# Side-chain swaps in a nanobody against a UPF0102 protein

The target was UPF0102 protein SAMN06295998_103262 from Rhodobacterales.

Target sequence: MTGEVSYLAGEAAEKSVARDYERRGYRVARARWRGAGGEIDLILERDGMVVFVEVKKSRSFTRAAMRISAAQQQRIFDAAETYLGSCPNGAMTDCRVDVALVDAFGRIEVIENAFGR

Starting nanobody (both chains numbered sequentially): QLQLVESGGGLVQPGGSLRLSCEASGFTFSDLYSGWYRQAPGKQRELVAFIMKRGFMNYADSVKGRFTISRDNAKNTVYLQMNSLRPEDTAIYYCATWVLEDDDDDDVYEYWGKGTPVTVSS

Folding the sequences together gives this model.
């Protein structure tokens, strides 16, 4: 699969992103988890914080490639709240939603708090 | 007509506090995703704090432990309590919310206030 980002296997991209977060002290709580609004690619935890990650395969790391539509953002939030509802701290659970871009060569760029930007 | 109106900004000394308010008219904040964003001159707009439908919260790292987002459904208002303010918190602060239409389409409408300026300086 030379030169075509769209052909990178999604499972490989998600594993690379998970390892990147683990090196930064996060633990993978779930992968490809299905909630009420749809599937979340990765759910990570560190020090009581829950991080929901949308993994995007992209040829470029431009601001346009980082965008998530308002409708997709809504679906990710609905699924995330399903997960958060099962957490011990309930409404007090800290959370974050990130976007991780991955290219065909496995390079990763993470945009923390990516939605609404 | 749907509107978001921010208030509570102003000039404050470093270490001081402000409470921003965002009042909605034409809709209610209950069951909506809402947030505070800020934009300093010459910089991109950035997330400050976000509150989800069930009250789960998200904060930028730069404000964690100093800022608190909350929602008061009886007053139809979202708040940002800002403590231990620093000069780098100087910006125009915007309230935003996303409203889902209840028909066959997955239409989400984005609403922004006009902004309330905050200046932190000696």
């Amino acid at each position: 699969m030379t030169g075509e980002v769209s052909y990178l296997a999604g499972e490989a991209a998600e594993k690379s992103v998970a390892r990147d977060y683990e090196r930064r002290g996060y633990r993978v709580a779930r992968a490809r988890w299905r909630g009420a609004g749809g599937e979340i690619d990765l759910i990570l935890e560190r020090d009581g914080m829950v991080v929901f990650v949308e993994v995007k395969k992209s040829r470029s790391f431009t601001r346009a490639a980082m965008r998530i539509s308002a409708a997709q953002q809504q679906r990710i939030f609905d699924a995330a709240e399903t997960y958060l509802g099962s957490c011990p701290n309930g409404a007090m659970t800290d959370c974050r939603v990130d976007v991780a871009l991955v290219d065909a060569f496995g390079r990763i760029e993470v945009i923390e708090n990516a939605f609404g930007r | 007509q749907l509107q978001l109106v921010e208030s509570g900004g102003g000039l404050v000394q470093p270490g001081g506090s402000l409470r921003l308010s965002c009042e909605a008219s034409g809709f209610t904040f209950s069951d909506l995703y809402s947030g505070w964003y800020r934009q300093a001159p010459g910089k991109q707009r950035e997330l400050v704090a976000f509150i989800m439908k069930r009250g789960f919260m998200n904060y930028a790292d730069s404000v964690k432990g100093r800022f608190t987002i909350s929602r008061d459904n009886a007053k139809n208002t979202v708040y940002l309590q800002m403590n231990s303010l620093r000069p780098e918190d100087t910006a125009i602060y915007y309230c935003a919310t996303w409203v889902l239409e209840d028909d066959d389409d997955d239409d989400v409408y984005e609403y922004w206030g006009k902004g309330t300026p905050v200046t932190v300086s000696s």

All structures and outcomes here were predicted by a model, and none was tested experimentally.

## Gly55Asp

Gly55, in the binder's CDR2, only grazed target Glu81. Following Gly55Asp, predicted binding was reduced, and the starting design remained the reference, the best design so far. The mutant could not be placed reliably. An added carboxylate may have been unwelcome near Glu81, or the loop may have needed glycine's flexibility.

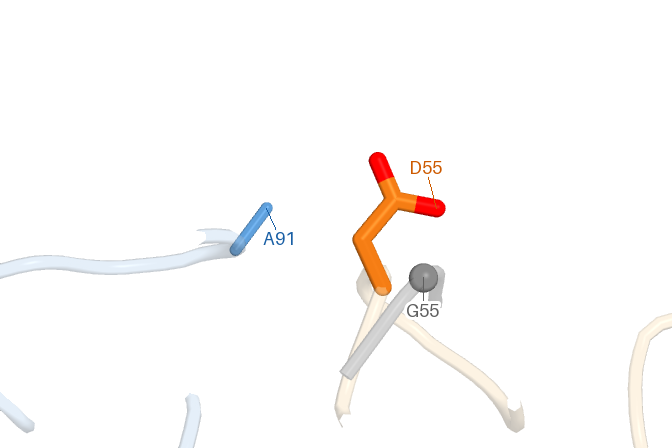
Gly55Asp laid onto the reference pose near target Ala91, with the old residue gray, the new one orange and the target blue. In every panel, a dashed line is a polar contact in that particular model; some don't hold up in repeat predictions, and the text doesn't count them.

## Tyr33Asp

Tyr33 in CDR1 lay against target Gln74 and Phe77 and hydrogen-bonded to Asp78 and Glu81. According to the prediction, Tyr33Asp made the binder worse at holding the target. No dependable pose emerged, but the swap probably cost the ring's packing while bringing negative charge toward two acids.

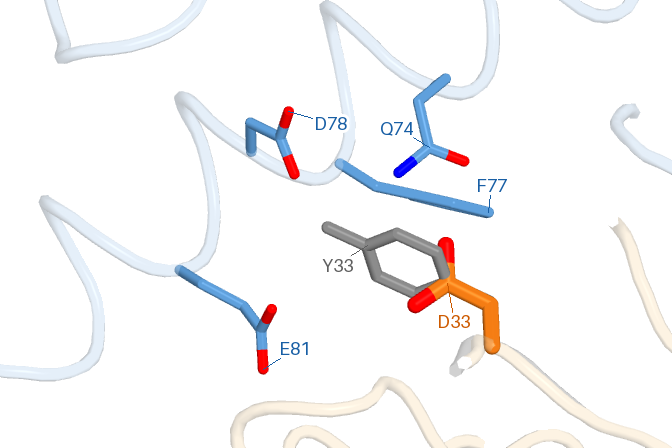
Tyr33Asp laid onto the reference pose, with target Gln74, Phe77, Asp78 and Glu81.

## Phe56Gln

Phe56 in CDR2 covered target Glu81, Leu84, Gly90 and Ala91. In comparison to the reference, the binder carrying Phe56Gln showed a loss of predicted affinity. Its placement was uncertain, though a polar amide was presumably a poor substitute for a ring on this largely nonpolar patch.

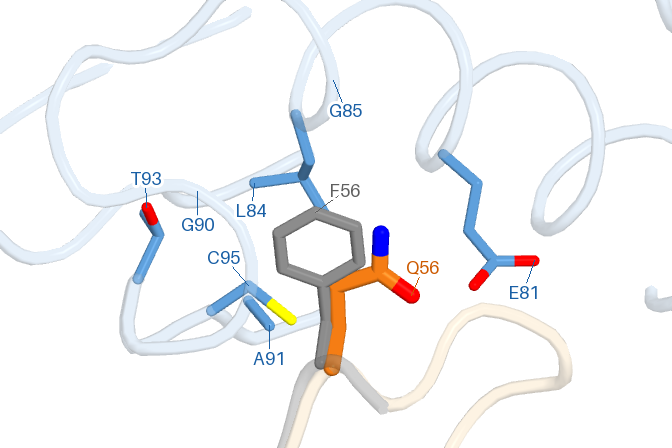
Phe56Gln laid onto the reference pose, with target residues including Glu81, Leu84, Gly90 and Ala91.

## Arg54His

Arg54 in CDR2 rested on target Glu81 and hydrogen-bonded to it through the binder's backbone. Arg54His was predicted to be unfavorable for binding. There was no trustworthy pose to inspect. Histidine is shorter and mostly neutral, so it may have complemented the acid less well.

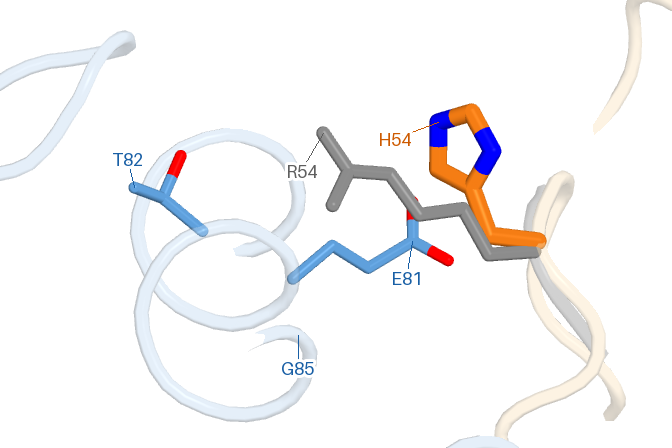
Arg54His laid onto the reference pose, with target Glu81, Thr82 and Gly85.

## Val108Thr

Val108 in CDR3 sat against Ala70 and Ala71 on a target helix. Relative to the reference, Val108Thr was predicted to bind better, and it became the new reference.

Threonine kept both alanine contacts and also reached target Gln74, perhaps because it offers valine's branched shape with a hydroxyl suited to a polar neighbor. Elsewhere, binder Tyr33 added packing against target Asp78 and a hydrogen bond to the Phe77 backbone, and binder Arg45 bonded to the backbone of target Gly116. Binder Met52 lost touch with Phe77.

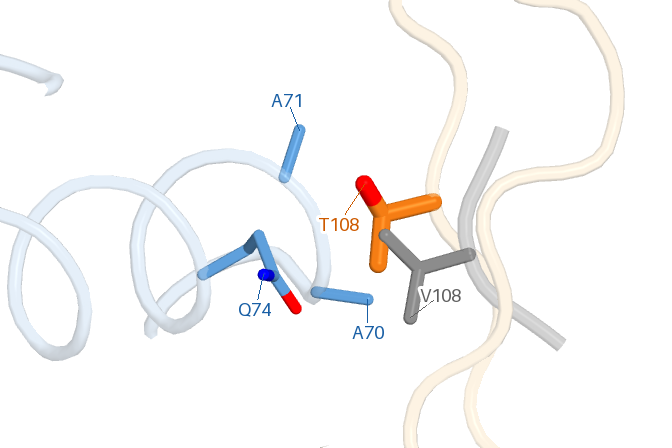
Val108Thr beside target Ala70, Ala71 and Gln74.

## Met52Phe/Leu100Pro

Met52 in CDR2 now contacted target Glu81 and Leu84, while Leu100 in CDR3 had no lasting partner. From what the model said, Met52Phe/Leu100Pro likely enhanced binding, and both swaps were carried forward.

Phe52 settled against target Phe77, Glu81 and Cys95, whereas Pro100 merely brushed Gln74. Binder Trp98 and Glu110 lost hydrogen bonds to target Gln73, and Thr108 lost its Gln74 contact. Aromatic packing against Phe77 was a plausible source of the gain, but proline might also have stiffened CDR3, and neither swap was tried alone.

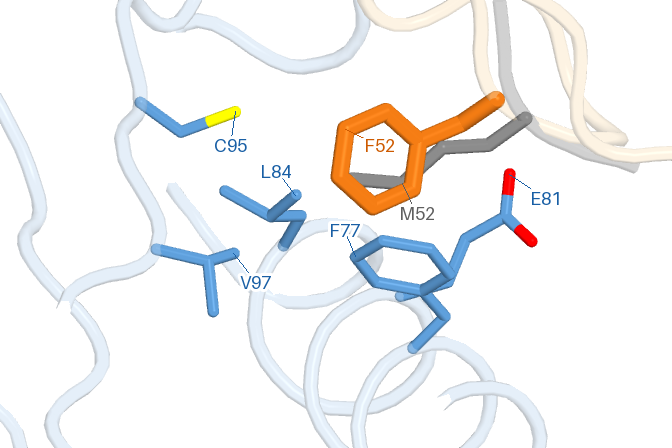
Met52Phe among target Phe77, Glu81, Leu84, Cys95 and Val97.

## Asn58Tyr

Asn58 in CDR2 touched target Cys95 and hydrogen-bonded to Asn113. Following Asn58Tyr, predicted binding was sharply reduced. The model found no convincing arrangement. The bulky ring may not have fitted where a small amide had made a specific bond.

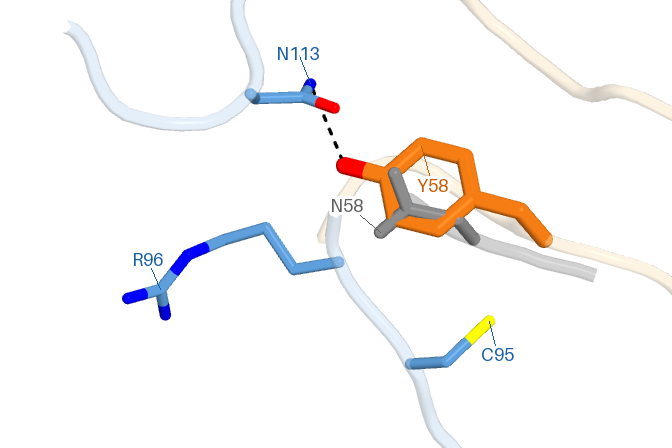
Asn58Tyr with target Cys95, Arg96 and Asn113.

## Lys53Arg

Lys53 in CDR2 formed a salt bridge with target Asp78, and its backbone bonded to Glu81. According to the prediction, Lys53Arg made the binder worse at holding the target. Arginine preserved both interactions, so the contacts did not explain the loss.

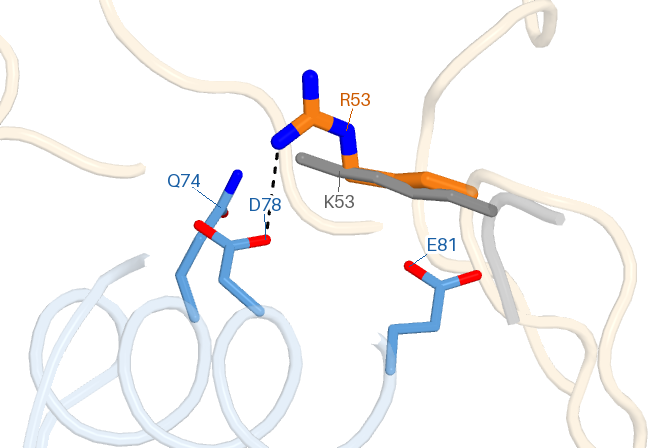
Lys53Arg with target Gln74, Asp78 and Glu81.

## Phe56Ile

The binder's Phe56 still spanned target Glu81, Leu84, Gly90 and Ala91. In comparison to the reference, the Phe56Ile mutant showed a large loss of computed affinity. Isoleucine reached only Leu84 and Ala91, and a new salt bridge from binder Lys64 to target Asp94 did not compensate. Taken with the glutamine mutant, this suggested that the patch needed the breadth of a ring, and that hydrophobicity alone was insufficient.

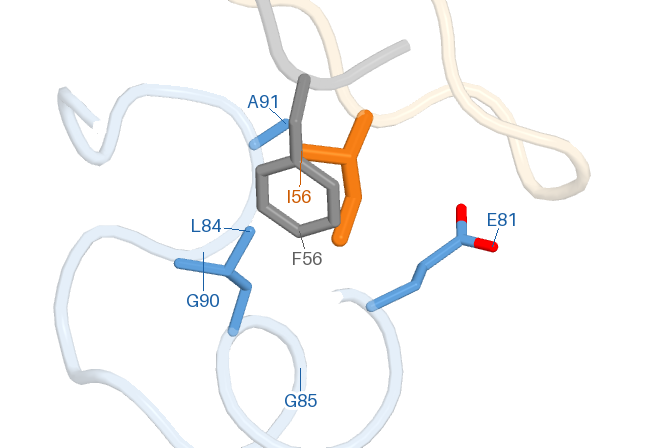
Phe56Ile against target Glu81, Leu84, Gly85, Gly90 and Ala91.

## Met57Thr

Met57 in CDR2 made only glancing contact with target Thr93 and Cys95. Met57Thr was unfavorable for binding in the model. Threonine skimmed the same residues plus Ala91, and binder Trp98 lost its packing against target Gln73. The local contacts offered little explanation, although a β-branched residue could have disturbed the backbone between binder Phe56 and Asn58.

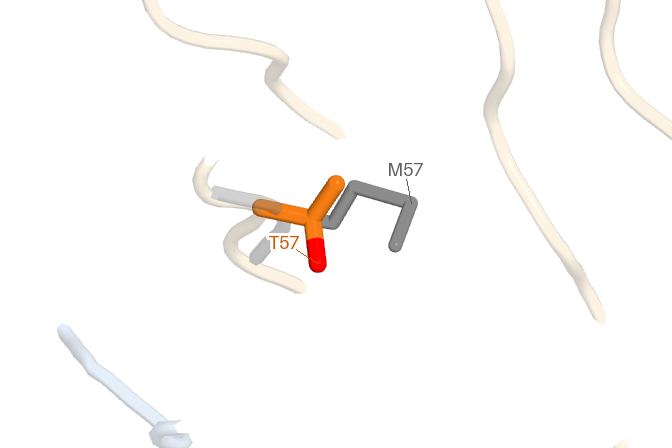
Met57Thr, with no target residue near enough to be drawn.

## Tyr33Gln

The binder's Tyr33 lay across target Gln74, Phe77 and Asp78, hydrogen-bonding to the backbones of the latter two and to the Asp78 and Glu81 side chains. Relative to the reference, Tyr33Gln was expected to bind far worse. It gave no reliable pose. Since a neutral replacement had now fared badly too, aspartate's charge was probably not the whole story, and loss of the ring was the likelier common cause.

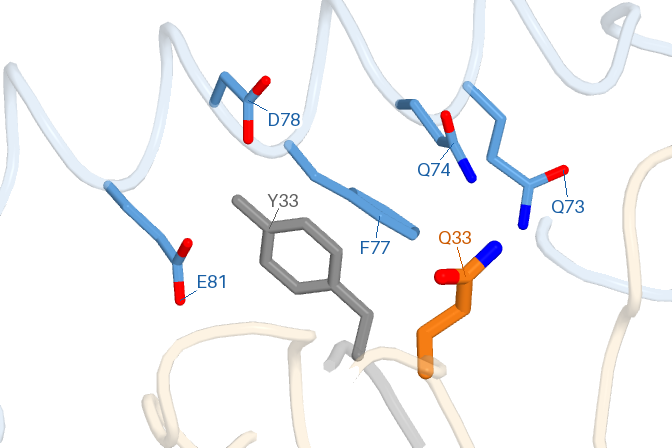
Tyr33Gln with target Gln73, Gln74, Phe77, Asp78 and Glu81.

## Glu110Ile

Glu110 in CDR3 scarcely reached target Ala70. From what the model said, Glu110Ile likely enhanced binding by a wide margin, and this mutant became the reference.

Isoleucine made real packing contact with Ala70. Binder Trp98 also traded its packing against target Gln73 for a hydrogen bond and gained contacts with Phe77 and Phe115. A nonpolar side chain probably suited the alanine's methyl group better than a carboxylate had, and it may have helped seat the tryptophan against the two target rings.

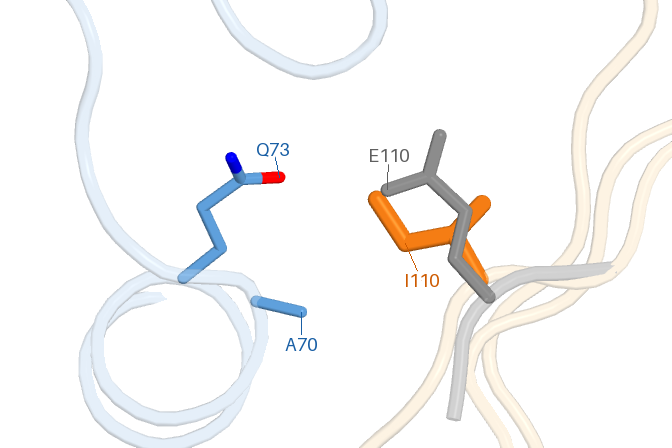
Glu110Ile beside target Ala70 and Gln73.

## Phe52Tyr/Asn58Ile

Binder Phe52 contacted target Phe77, Glu81 and Cys95, while binder Asn58 touched Cys95 and bonded to Asn113. Following Phe52Tyr/Asn58Ile, modelled binding was greatly reduced. Tyr52 kept Phe77 and Glu81 but lost Cys95, and Ile58 kept Cys95 but lost the hydrogen bond. The result agreed with a need for asparagine at position 58, though the added hydroxyl at 52 could equally have been responsible.

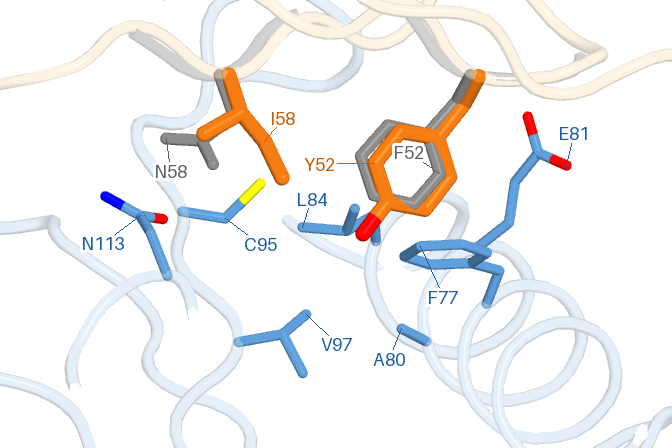
Phe52Tyr/Asn58Ile with target residues including Phe77, Glu81, Cys95 and Asn113.

## Lys53Arg with Ile110 present

In the current reference, binder Lys53 still paired with target Asp78 and bonded through its backbone to Glu81. This time Lys53Arg was predicted to be roughly neutral for binding, and lysine was retained. Both interactions again survived. Either cation could apparently serve Asp78, but arginine offered no advantage in either background.

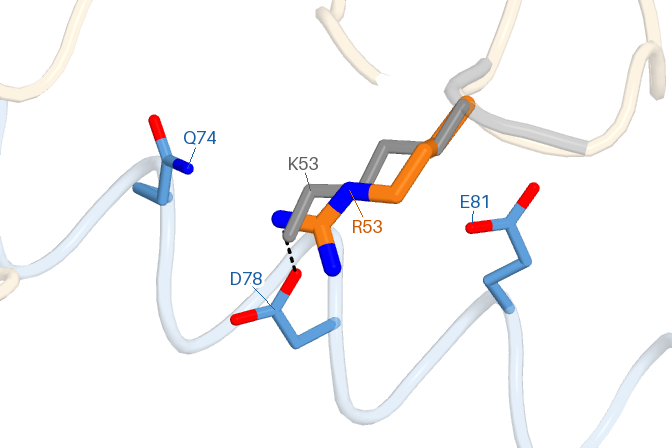
Lys53Arg near target Gln74, Asp78 and Glu81.

## Arg54Leu/Phe56Ala

Binder Arg54 leaned on target Glu81 and made a backbone hydrogen bond to it, while binder Phe56 covered Glu81, Leu84, Gly85, Gly90 and Ala91. According to the prediction, Arg54Leu/Phe56Ala made the binder much worse at holding the target.

Leu54 preserved both Glu81 interactions, but Ala56 reached only Ala91. Binder Arg45 and Asn58 lost their hydrogen bonds to target Gly116 and Asn113, respectively, and binder Trp98 came away from Phe115. Removing the ring was the likelier cause, given the other Phe56 mutants, although losing arginine's charge may have contributed.

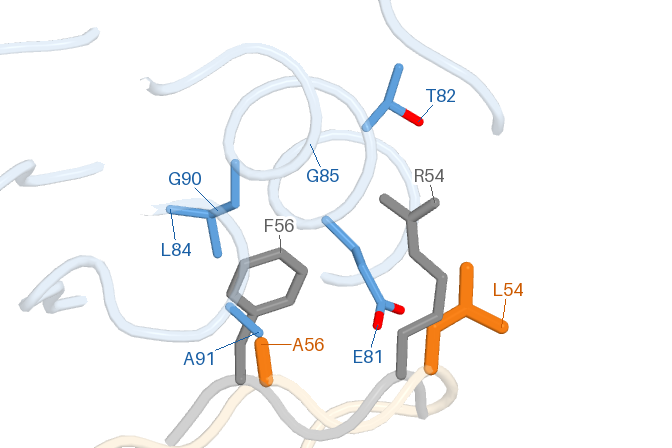
Arg54Leu/Phe56Ala with target residues including Glu81, Leu84, Gly85, Gly90 and Ala91.

## Tyr33Phe

The binder's Tyr33 rested on target Gln74, Phe77 and Asp78 and hydrogen-bonded to Asp78 and Glu81. In comparison to the reference, the Tyr33Phe mutant showed essentially no change in predicted affinity, and tyrosine stayed. Phenylalanine kept the packing without any of the hydrogen bonds. Set beside the aspartate and glutamine mutants, this pointed to the ring as the important part. The hydroxyl's bonds may only have repaid the cost of taking it out of water.

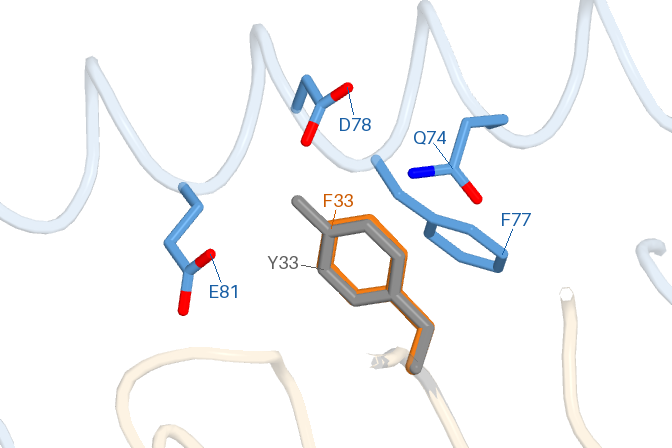
Tyr33Phe against target Gln74, Phe77, Asp78 and Glu81.

## Asp105Gly/Asp107Glu

Neither Asp105 nor Asp107, in the acidic stretch of CDR3, had a persistent contact with the target. Relative to the reference, Asp105Gly/Asp107Glu was predicted to bind far worse. The mutant could not be positioned with confidence, and direct contacts did not account for the drop. One or both swaps may have altered the loop's shape or mobility.

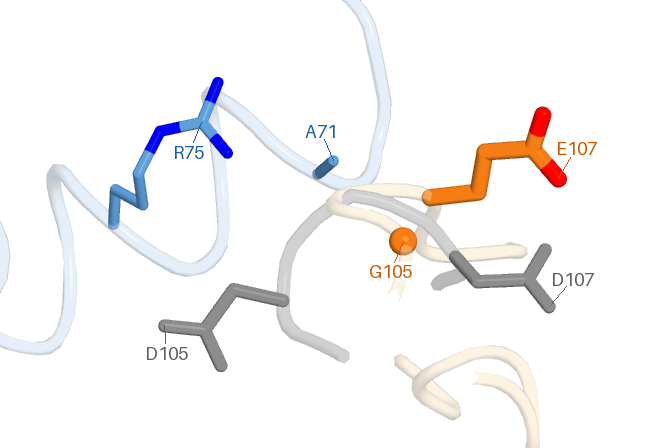
Asp105Gly/Asp107Glu laid onto the reference pose near target Ala71 and Arg75.

## Met52Phe/Leu100Pro/Val108Thr/Glu110Ile

The best design overall carried these four swaps. It was predicted to bind far better than the starting nanobody, with moderate confidence in the modelled interface.

Final sequence: QLQLVESGGGLVQPGGSLRLSCEASGFTFSDLYSGWYRQAPGKQRELVAFIFKRGFMNYADSVKGRFTISRDNAKNTVYLQMNSLRPEDTAIYYCATWVPEDDDDDDTYIYWGKGTPVTVSS

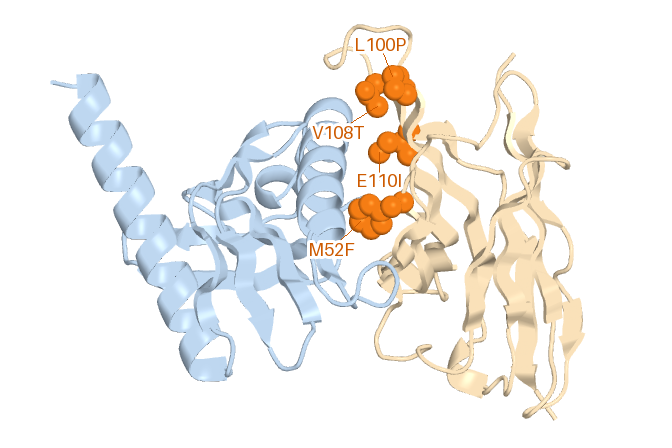
The whole final complex, with the target pale blue, the binder pale orange and the changed side chains as orange spheres.

## What this target wants from a binder

The predictions favored aromatic coverage of the target's helical surface from Ala70 to Gly85. On the binder, that meant tyrosine or phenylalanine at 33 and phenylalanine at 56, with Phe50, Phe52 and Trp98 gathered around target Phe77. Phe52 was supported only in combination with Pro100. Near target Ala70 and Ala71, uncharged branched side chains were preferred: threonine at 108 and especially isoleucine at 110.

Around this core, the favored design kept binder Lys53 and Arg54 beside target Asp78 and Glu81, and the small amide of Asn58 by Asn113. Binder Asp106 paired with target Arg75, and framework Tyr37, Arg45, Leu47 and Trp112 held the target's C-terminal loop, though these five positions were never varied.

The predictions argued against removing the rings at 33 and 56 or putting a bulky side chain at 58. They also favored leaving binder Gly55, Met57 and the Asp105/Asp107 pair alone, even though these residues hardly met the target.